# Nanobody mutations against a Vibrio peptidase S24/S26A/S26B/S26C domain-containing protein

Target sequence: MNDLEAFAKITNTDLLWIITGQNYTQANWLTPNQSIEICRDNSMTPTFTELTPVIIETIKTEQPIHNGVYCIGVTQGIAFRRLQWDEERQGFWLRCDNLHFEPQFSQAPNVIGKVVGAVMPVL

Starting nanobody (the binder), numbered sequentially rather than by an antibody scheme: QVQLVESGGGLVQAGGSLRLSCGASGTIFTPNAMGWYRQASGKQRELVASINNLGRTNYADSVKGRFTISRDNAKNTVYLQMNSLKPEDTAVYYCKAEDFSPYEIYEYWGQGTQVTVSS

In silico complex, binder last:
Amino acid sequence: MNDLEAFAKITNTDLLWIITGQNYTQANWLTPNQSIEICRDNSMTPTFTELTPVIIETIKTEQPIHNGVYCIGVTQGIAFRRLQWDEERQGFWLRCDNLHFEPQFSQAPNVIGKVVGAVMPVL
Amino acid sequence: QVQLVESGGGLVQAGGSLRLSCGASGTIFTPNAMGWYRQASGKQRELVASINNLGRTNYADSVKGRFTISRDNAKNTVYLQMNSLKPEDTAVYYCKAEDFSPYEIYEYWGQGTQVTVSS
């Protein structure tokens, strides 16, 4: 098992400790409707990379969805996508910032929360 | 094999109401999103209402305040309550379901049910 496969079996809380040395679920600057999810693929490179802790703000069902980066629900997990409204088709393009991924389209994306920040290493 | 079956269409007088339902048969799954589309004769198919599995709804402007979408995730069934019907609402109504994988969205469509609103 390589180092990346070992990290894939680690919970979000464990990864946050490994990456940052802190428990972000106890961070005093997160509001009650904010949480951290780990980006577990390269679909949003270069905006944020694999294993980047991403801060999301939960979107209530009555809140409008504007253009931006969102955490969406997928079968057996989550994904991060850049949502872009298409007035003609009356729905959203779901784009990966990594251009090797093809965009998808949905009029009813399963939006969990809006990305409001990320914990990025400085190199 | 997943099939969507619409019911509840028919003929109704202007100002009346109908309730459409759409259920999945065959392989059991919980779609991430379900919705209703309509196509009037000679026109393009348009979104009427959609609802995701977290309860977020979206409505076409032409039906806001008159139509209500709801779903029962345990039964994989979506409903459209249509009130204050107008002749302009006459169309074939289609049920749609979407299932999101990480890299692909699978779409499923029903065969449609006719709604006719007489003046």
């Amino acid at each position: 098992m390589n180092d990346l496969e070992a990290f894939a079996k680690i919970t979000n809380t464990d990864l946050l400790w490994i990456i940052t040395g802190q428990n972000y679920t106890q961070a005093n600057w997160l509001t009650p409707n904010q949480s951290i999810e780990i980006c577990r693929d390269n679909s949003m490179t270069p905006t944020f990379t694999e294993l980047t802790p991403v801060i999301i703000e939960t979107i209530k069902t009555e809140q409008p969805i504007h253009n931006g980066v969102y955490c969406i629900g997928v079968t057996q997990g989550i994904a991060f996508r850049r949502l872009q409204w298409d007035e003609e088709r009356q729905g959203f393009w779901l784009r990966c910032d990594n251009l090797h991924f093809e965009p998808q389209f949905s009029q009813a994306p399963n939006v969990i929360g809006k990305v409001v920040g990320a914990v990025m290493p400085v190199l | 094999q997943v099939q969507l079956v619409e019911s509840g269409g028919g003929l109704v007088q202007a100002g009346g109401s109908l309730r459409l339902s759409c259920g999945a048969s065959g392989t059991i799954f919980t779609p991430n999103a379900m919705g209703w589309y309509r196509q009037a004769s000679g026109k393009q198919r348009e979104l009427v209402a959609s609802i995701n599995n977290l309860g977020r709804t979206n409505y076409a402007d032409s039906v806001k305040g008159r139509f209500t979408i709801s779903r029962d995730n345990a039964k994989n069934t979506v409903y459209l309550q249509m009130n204050s019907l107008k002749p302009e609402d006459t169309a074939v109504y289609y049920c749609k379901a979407e299932d999101f994988s990480p890299y692909e969205i699978y779409e499923y469509w029903g065969q449609g049910t006719q709604v006719t609103v007489s003046s």

All structures and binding effects here are model predictions, not experimental measurements.

Variant 1. With P102R, the binder is predicted to bind the target far better. In CDR3, P102 packs against target V74 and makes a backbone hydrogen bond to target R81. Arginine keeps both, adding a salt bridge to target D41 and a hydrogen bond to the backbone of target I78. Its long, charged side chain probably reaches partners that proline cannot. Elsewhere, binder P31 gains packing, while binder N53 and D99 lose hydrogen bonds. P102R enters the working design.

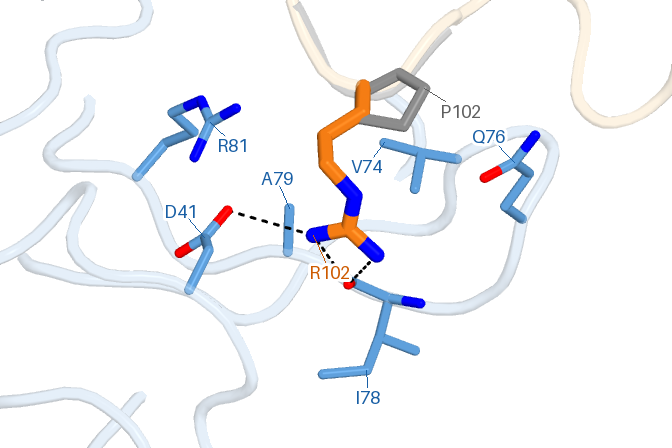
P102R near target D41, V74, I78 and R81, with the old side chain gray, the new one orange and target residues blue. Each close-up shows one of several predicted models, with close polar atoms joined by dashes; the text counts only contacts that most of the models share.

Variant 2. Predicted affinity following A33L decreases relative to the working design. Both alanine and leucine at this CDR1 position pack against target A108, so the extra bulk finds no new partner. Binder P31 loses its packing on target G73, V74 and N110, while binder N53 and F100 gain contacts. The larger side chain may disturb how the loops sit. A33 stays.

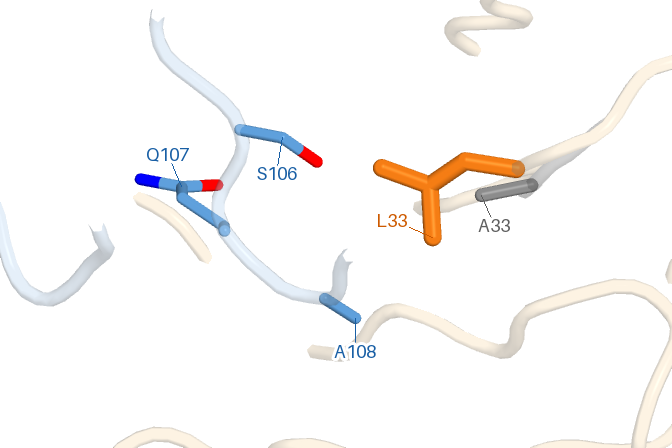
A33L beside target S106, Q107 and A108.

Variant 3. For R102K, the predicted verdict is an impaired binder. Lysine preserves the salt bridge to target D41 and the backbone hydrogen bond to target R81, but loses the packing on target V74 and the hydrogen bond to the target I78 backbone. Charge alone seems insufficient: arginine's broad guanidinium group can serve more partners at once than lysine's amine. R102 is retained.

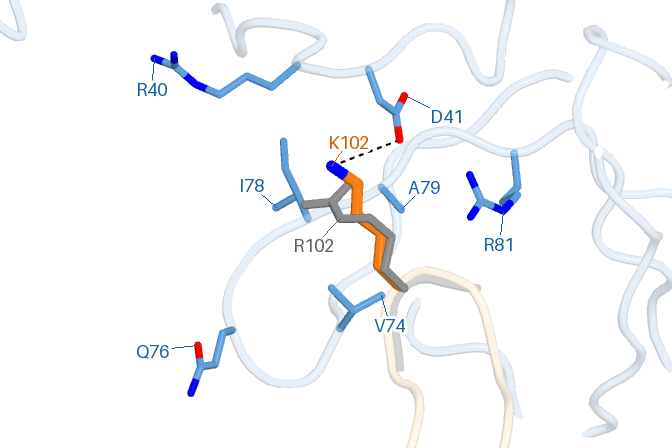
R102K with target D41, V74, I78 and R81.

Variant 4. The short version for D99I with F100E is that better binding is predicted. In CDR3, D99 has no steady target contact, and isoleucine only grazes target T75. Glutamate at 100 keeps the backbone-to-backbone hydrogen bond with T75 but packs on target V74, where phenylalanine lay against target P109 and N110. Binder N52, N53 and E98 gain contacts along target Q107 to N110, and binder P31 loses its packing. The loops may settle more favorably, though neither mutation can be credited alone. Both are carried forward.

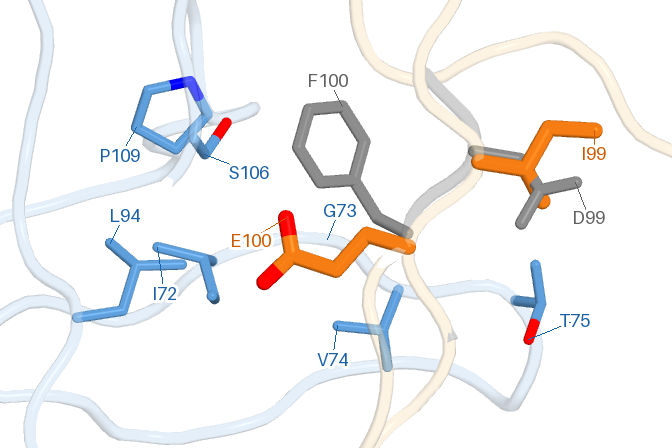
D99I and F100E near target V74, T75, S106 and P109.

Variant 5. Computed against the updated working design, A33L is strongly negative for binding. Leucine now touches target Q107 as well as A108, while binder E98 loses its packing on target S106 and Q107 and its hydrogen bond to the Q107 backbone. New hydrogen bonds from CDR2 evidently do not compensate. As in variant 2, the likely reading is that this spot suits a small side chain, and alanine stays.

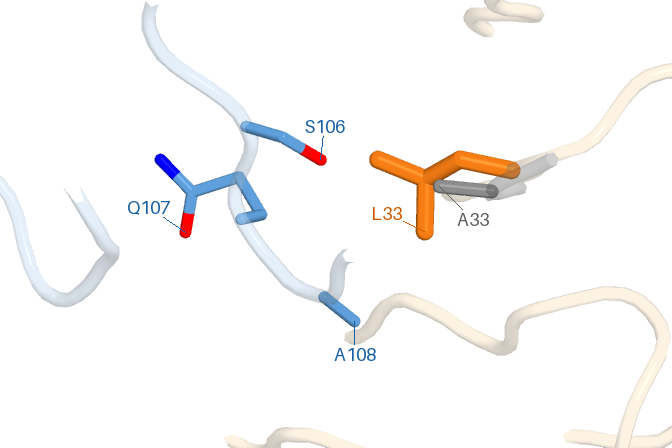
A33L next to target S106, Q107 and A108.

Variant 6. As for N53D with L54S, the binder ends up with much weaker predicted binding. Aspartate at CDR2 position 53 hydrogen-bonds to and packs on target N110, as asparagine does. L54 also packs on N110, whereas serine only brushes that residue and target T61. Lost nonpolar packing is a plausible cause, but so is the new negative charge, and the pair does not separate them. Neither is kept.

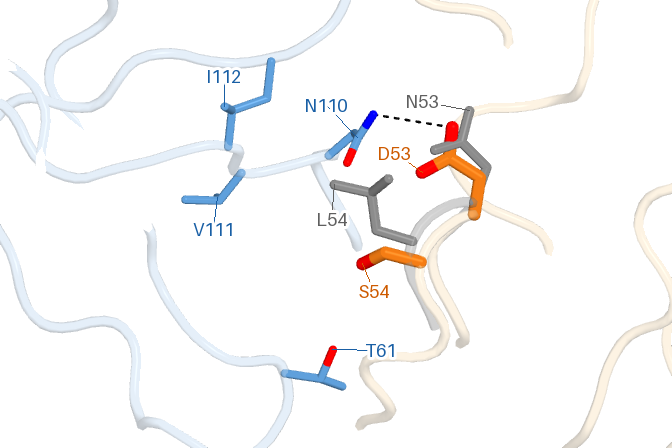
N53D and L54S near target T61, N110 and I112.

Variant 7. Applied to the current working design, R102K is predicted to bind the target worse. Lysine retains the salt bridge to target D41 and the backbone hydrogen bonds to target Q76 and R81. The hydrogen bond to the target I78 backbone disappears, as does the packing of binder framework residue L47 on target Q107. Both lysine variants lack the I78 bond, which suggests it is part of arginine's advantage. R102 stays.

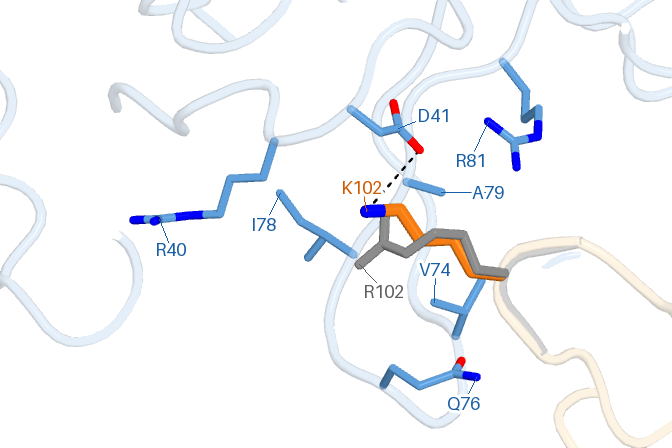
R102K among target D41, Q76, I78 and R81.

Variant 8. Modelled affinity following F29M falls below that of the working design. Either side chain at this CDR1 position packs on target T75, and the only contact lost is between binder L47 and target Q107. A flat ring may rest on threonine better than flexible methionine does, but the contacts do not settle the cause. F29 is retained.

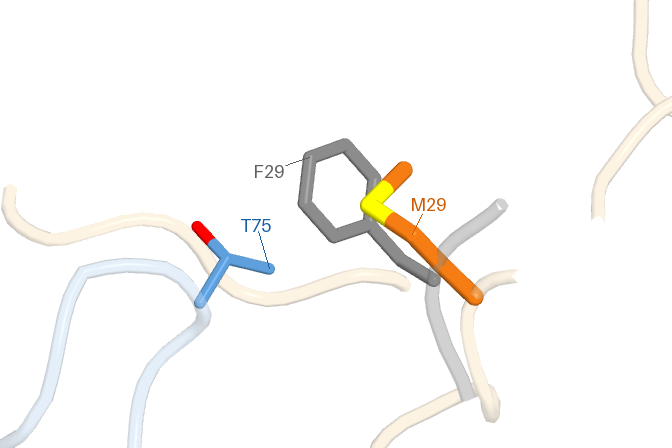
F29M beside target T75.

Variant 9. The predicted verdict on N53S is an improved binder. Asparagine hydrogen-bonds to target N110 and packs against it. Serine gives up the packing but keeps a side-chain hydrogen bond and adds one from its own backbone. The shorter side chain probably lets the CDR2 main chain approach N110 while still offering a polar partner. N53S joins the working design.

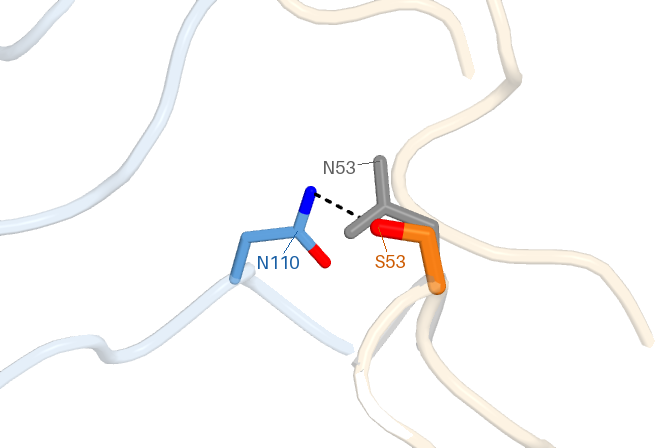
N53S beside target N110.

Variant 10. In short, I105M is predicted to bind far worse. In CDR3, I105 packs on target Q104 and S106, while methionine holds only Q104. Binder N32 also loses its hydrogen bonds to target S106 and the A108 backbone, and binder N58 loses one to target Q90. Branched, relatively rigid isoleucine may brace this region in a way that methionine cannot. I105 stays.

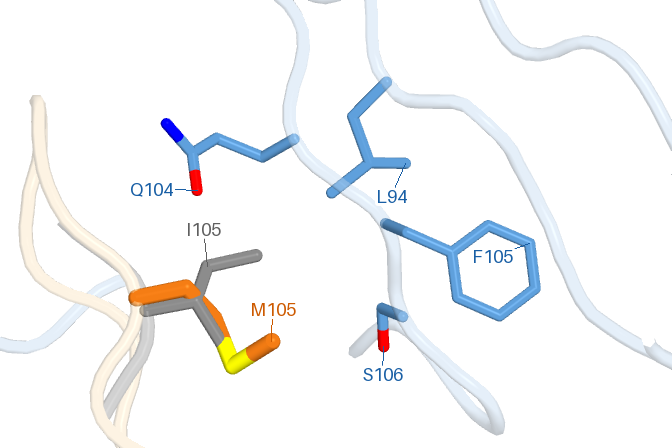
I105M near target Q104, F105 and S106.

Variant 11. Compared with the working design, the computed outcome of F29H is about flat for binding. Histidine packs on target T75 as phenylalanine does, and binder I105 gains a backbone hydrogen bond to target Q104. Together with F29M, this suggests that a planar ring matters more here than hydrophobicity. With no clear gain, the working design keeps F29.

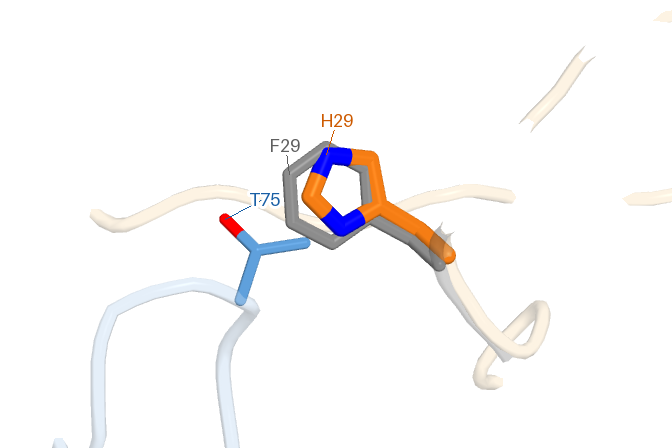
F29H next to target T75.

Variant 12. With A33L and E100F together, the binder ends up binding far worse in the prediction. Leucine still packs on target A108. Phenylalanine keeps the backbone bond with target T75 and extends the packing from target V74 to I72, S106 and P109. However, binder N32 loses its hydrogen bonds to target S106 and A108, and binder N58 its bond to the target Q90 side chain. A33L is unfavorable alone and could account for the drop, leaving the effect of E100F unclear. Neither is adopted.

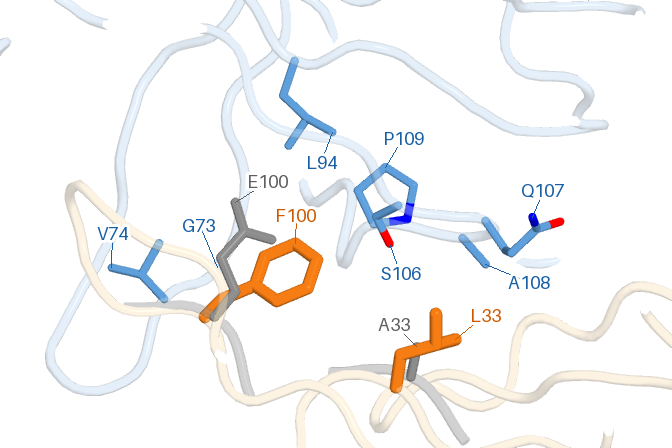
A33L and E100F near target V74, S106, A108 and P109.

Variant 13. The N52S variant is expected to bind the target about as well as the working design. In CDR2, N52 packs on target A108 and hydrogen-bonds to the backbone of target P109. Serine keeps the packing and loses the hydrogen bond, which therefore appears to contribute little. N52 remains.

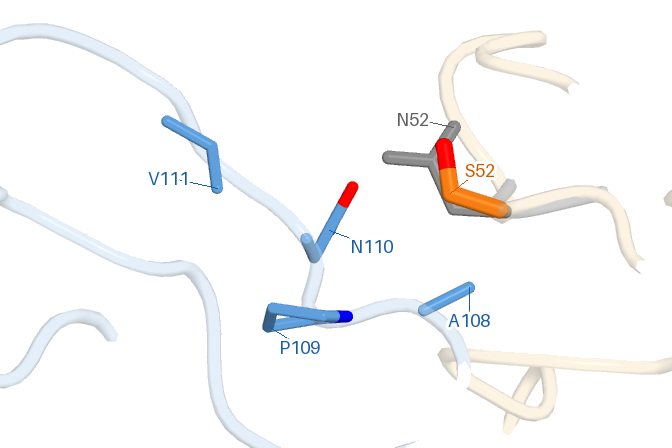
N52S near target A108, P109 and N110.

Variant 14. Predicted affinity following S53F with E100Y drops sharply. Phenylalanine at 53 loses serine's hydrogen bonds to target N110 and hardly meets that residue. Tyrosine at 100 keeps its backbone pairing with target T75, packs on target I72, V74 and N110, and hydrogen-bonds to target S106. Binder N32 meanwhile loses its bonds to S106 and target A108. Lost polar pairing at 53, crowding by tyrosine, or both could be responsible. The pair is dropped.

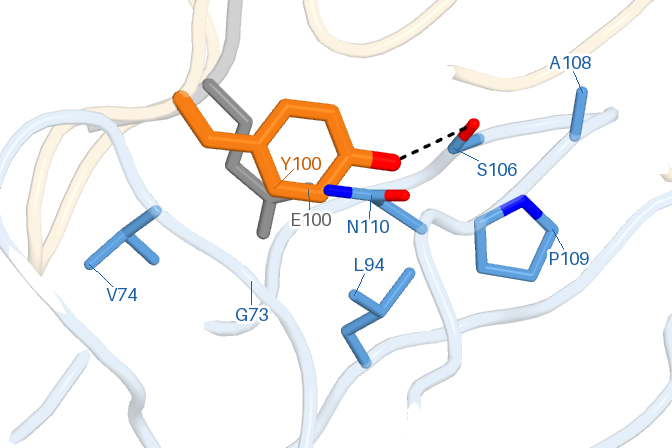
E100Y among target V74, S106, P109 and N110.

Variant 15. For E100L, the modelled verdict is a roughly equivalent binder. Leucine keeps the packing on target V74 and the backbone hydrogen bond with target T75, and also reaches target L94. Binder I105 loses its packing on target Q104. Glutamate's charge thus seems dispensable, and the shared backbone bond and V74 contact may be what counts. E100 stays.

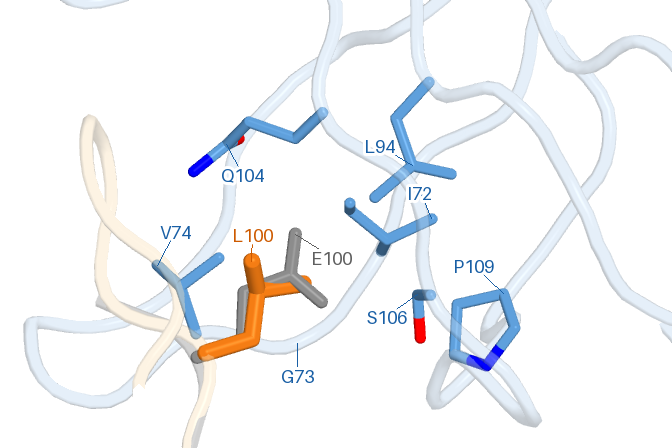
E100L near target V74, L94 and Q104.

Variant 16. The short version for R56T with I105V is much worse predicted binding. From CDR2, R56 hydrogen-bonds to the backbones of target K60, T61 and Q63 and packs on target T61 and I65. Threonine makes only glancing contact with T61. Valine at 105 packs on target Q104 and gains a backbone hydrogen bond to it, but no longer reaches target S106. The lost arginine network is the more conspicuous change, though either mutation may contribute. Neither is kept.

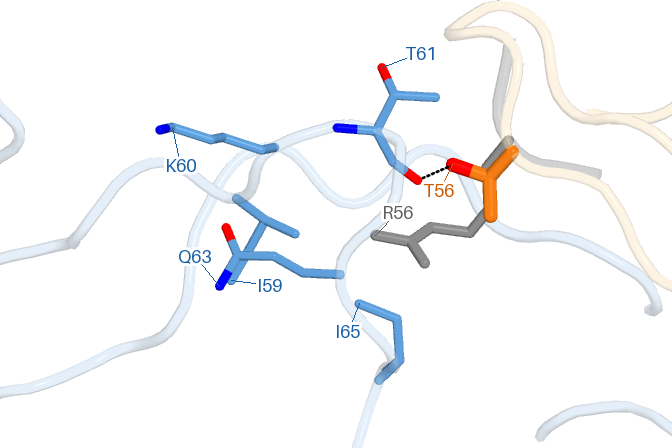
R56T near target K60, T61, Q63 and I65.

Variant 17. Computed against the working design, R56L with I105V is negative for binding. Leucine cannot donate side-chain hydrogen bonds and merely skims target T61 and E62. Valine makes a backbone hydrogen bond to target Q104 but loses isoleucine's packing. The drop is smaller than in variant 16, which shares I105V, so leucine seems less costly than threonine at 56. The working design is unchanged.

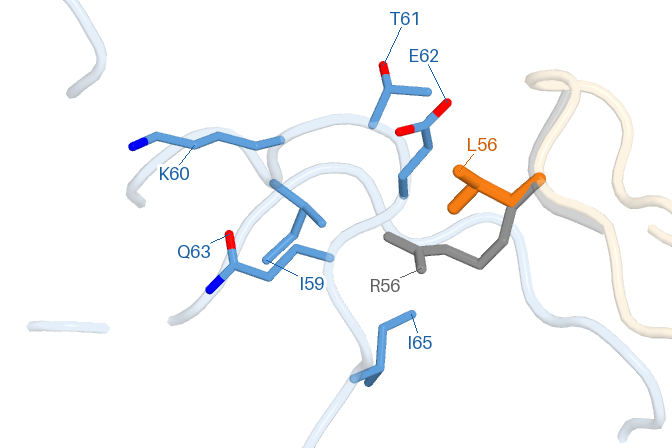
R56L near target T61, E62, Q63 and I65.

Variant 18. As for R56N, the binder ends up with far weaker predicted binding. Asparagine has only faint contact with target K60 to Q63, replacing none of arginine's hydrogen bonds or packing, and binder L54 loses its packing on target N110. This single mutation shows that position 56 matters in its own right. Polarity is apparently not enough without arginine's reach and charged tip. R56 stays.

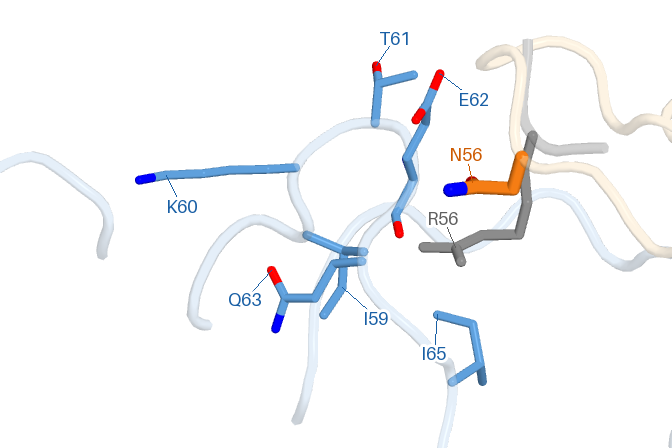
R56N near target K60, T61, E62 and Q63.

The best design overall is variant 9, carrying N53S, D99I, F100E and P102R. It is predicted to bind far better than the starting nanobody, and its modelled interface is confident.

Final sequence: QVQLVESGGGLVQAGGSLRLSCGASGTIFTPNAMGWYRQASGKQRELVASINSLGRTNYADSVKGRFTISRDNAKNTVYLQMNSLKPEDTAVYYCKAEIESRYEIYEYWGQGTQVTVSS

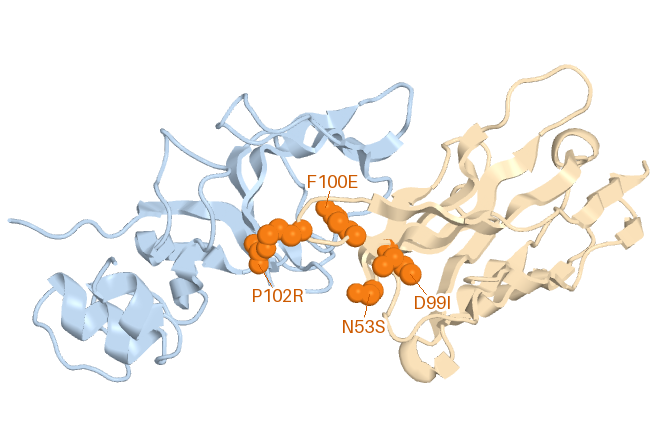
The final complex, with the target pale blue, the binder pale orange and the side chains that differ from the start shown as orange spheres.

Against this target, the predictions favor an arginine at each of two binder positions. R102 pairs with target D41 and the I78 backbone, while R56 engages the backbone of the target loop from K60 to Q63. Lysine at 102 and shorter, uncharged side chains at 56 are best avoided.

Along the target stretch from Q104 to N110, the predictions favor close-fitting binder residues: alanine rather than leucine at 33, a small polar serine at 53, and isoleucine rather than methionine at 105. Binder N32, Y37, L47 and E98 also contact this stretch in the final model, and Y103 touches target D41 and F101, though none was mutated. Binder L54 is worth keeping, with the caveat that it was only changed alongside N53.

Near target V74 and T75, the predictions favor a ring at binder position 29, either phenylalanine or histidine, and accept glutamate or leucine at 100, with the backbone bonded to T75. Position 52 accepts asparagine or serine. Extra packing alone is a poor guide: aromatic residues at 100 touch more of the target, yet neither paired variant that introduces one improves predicted binding.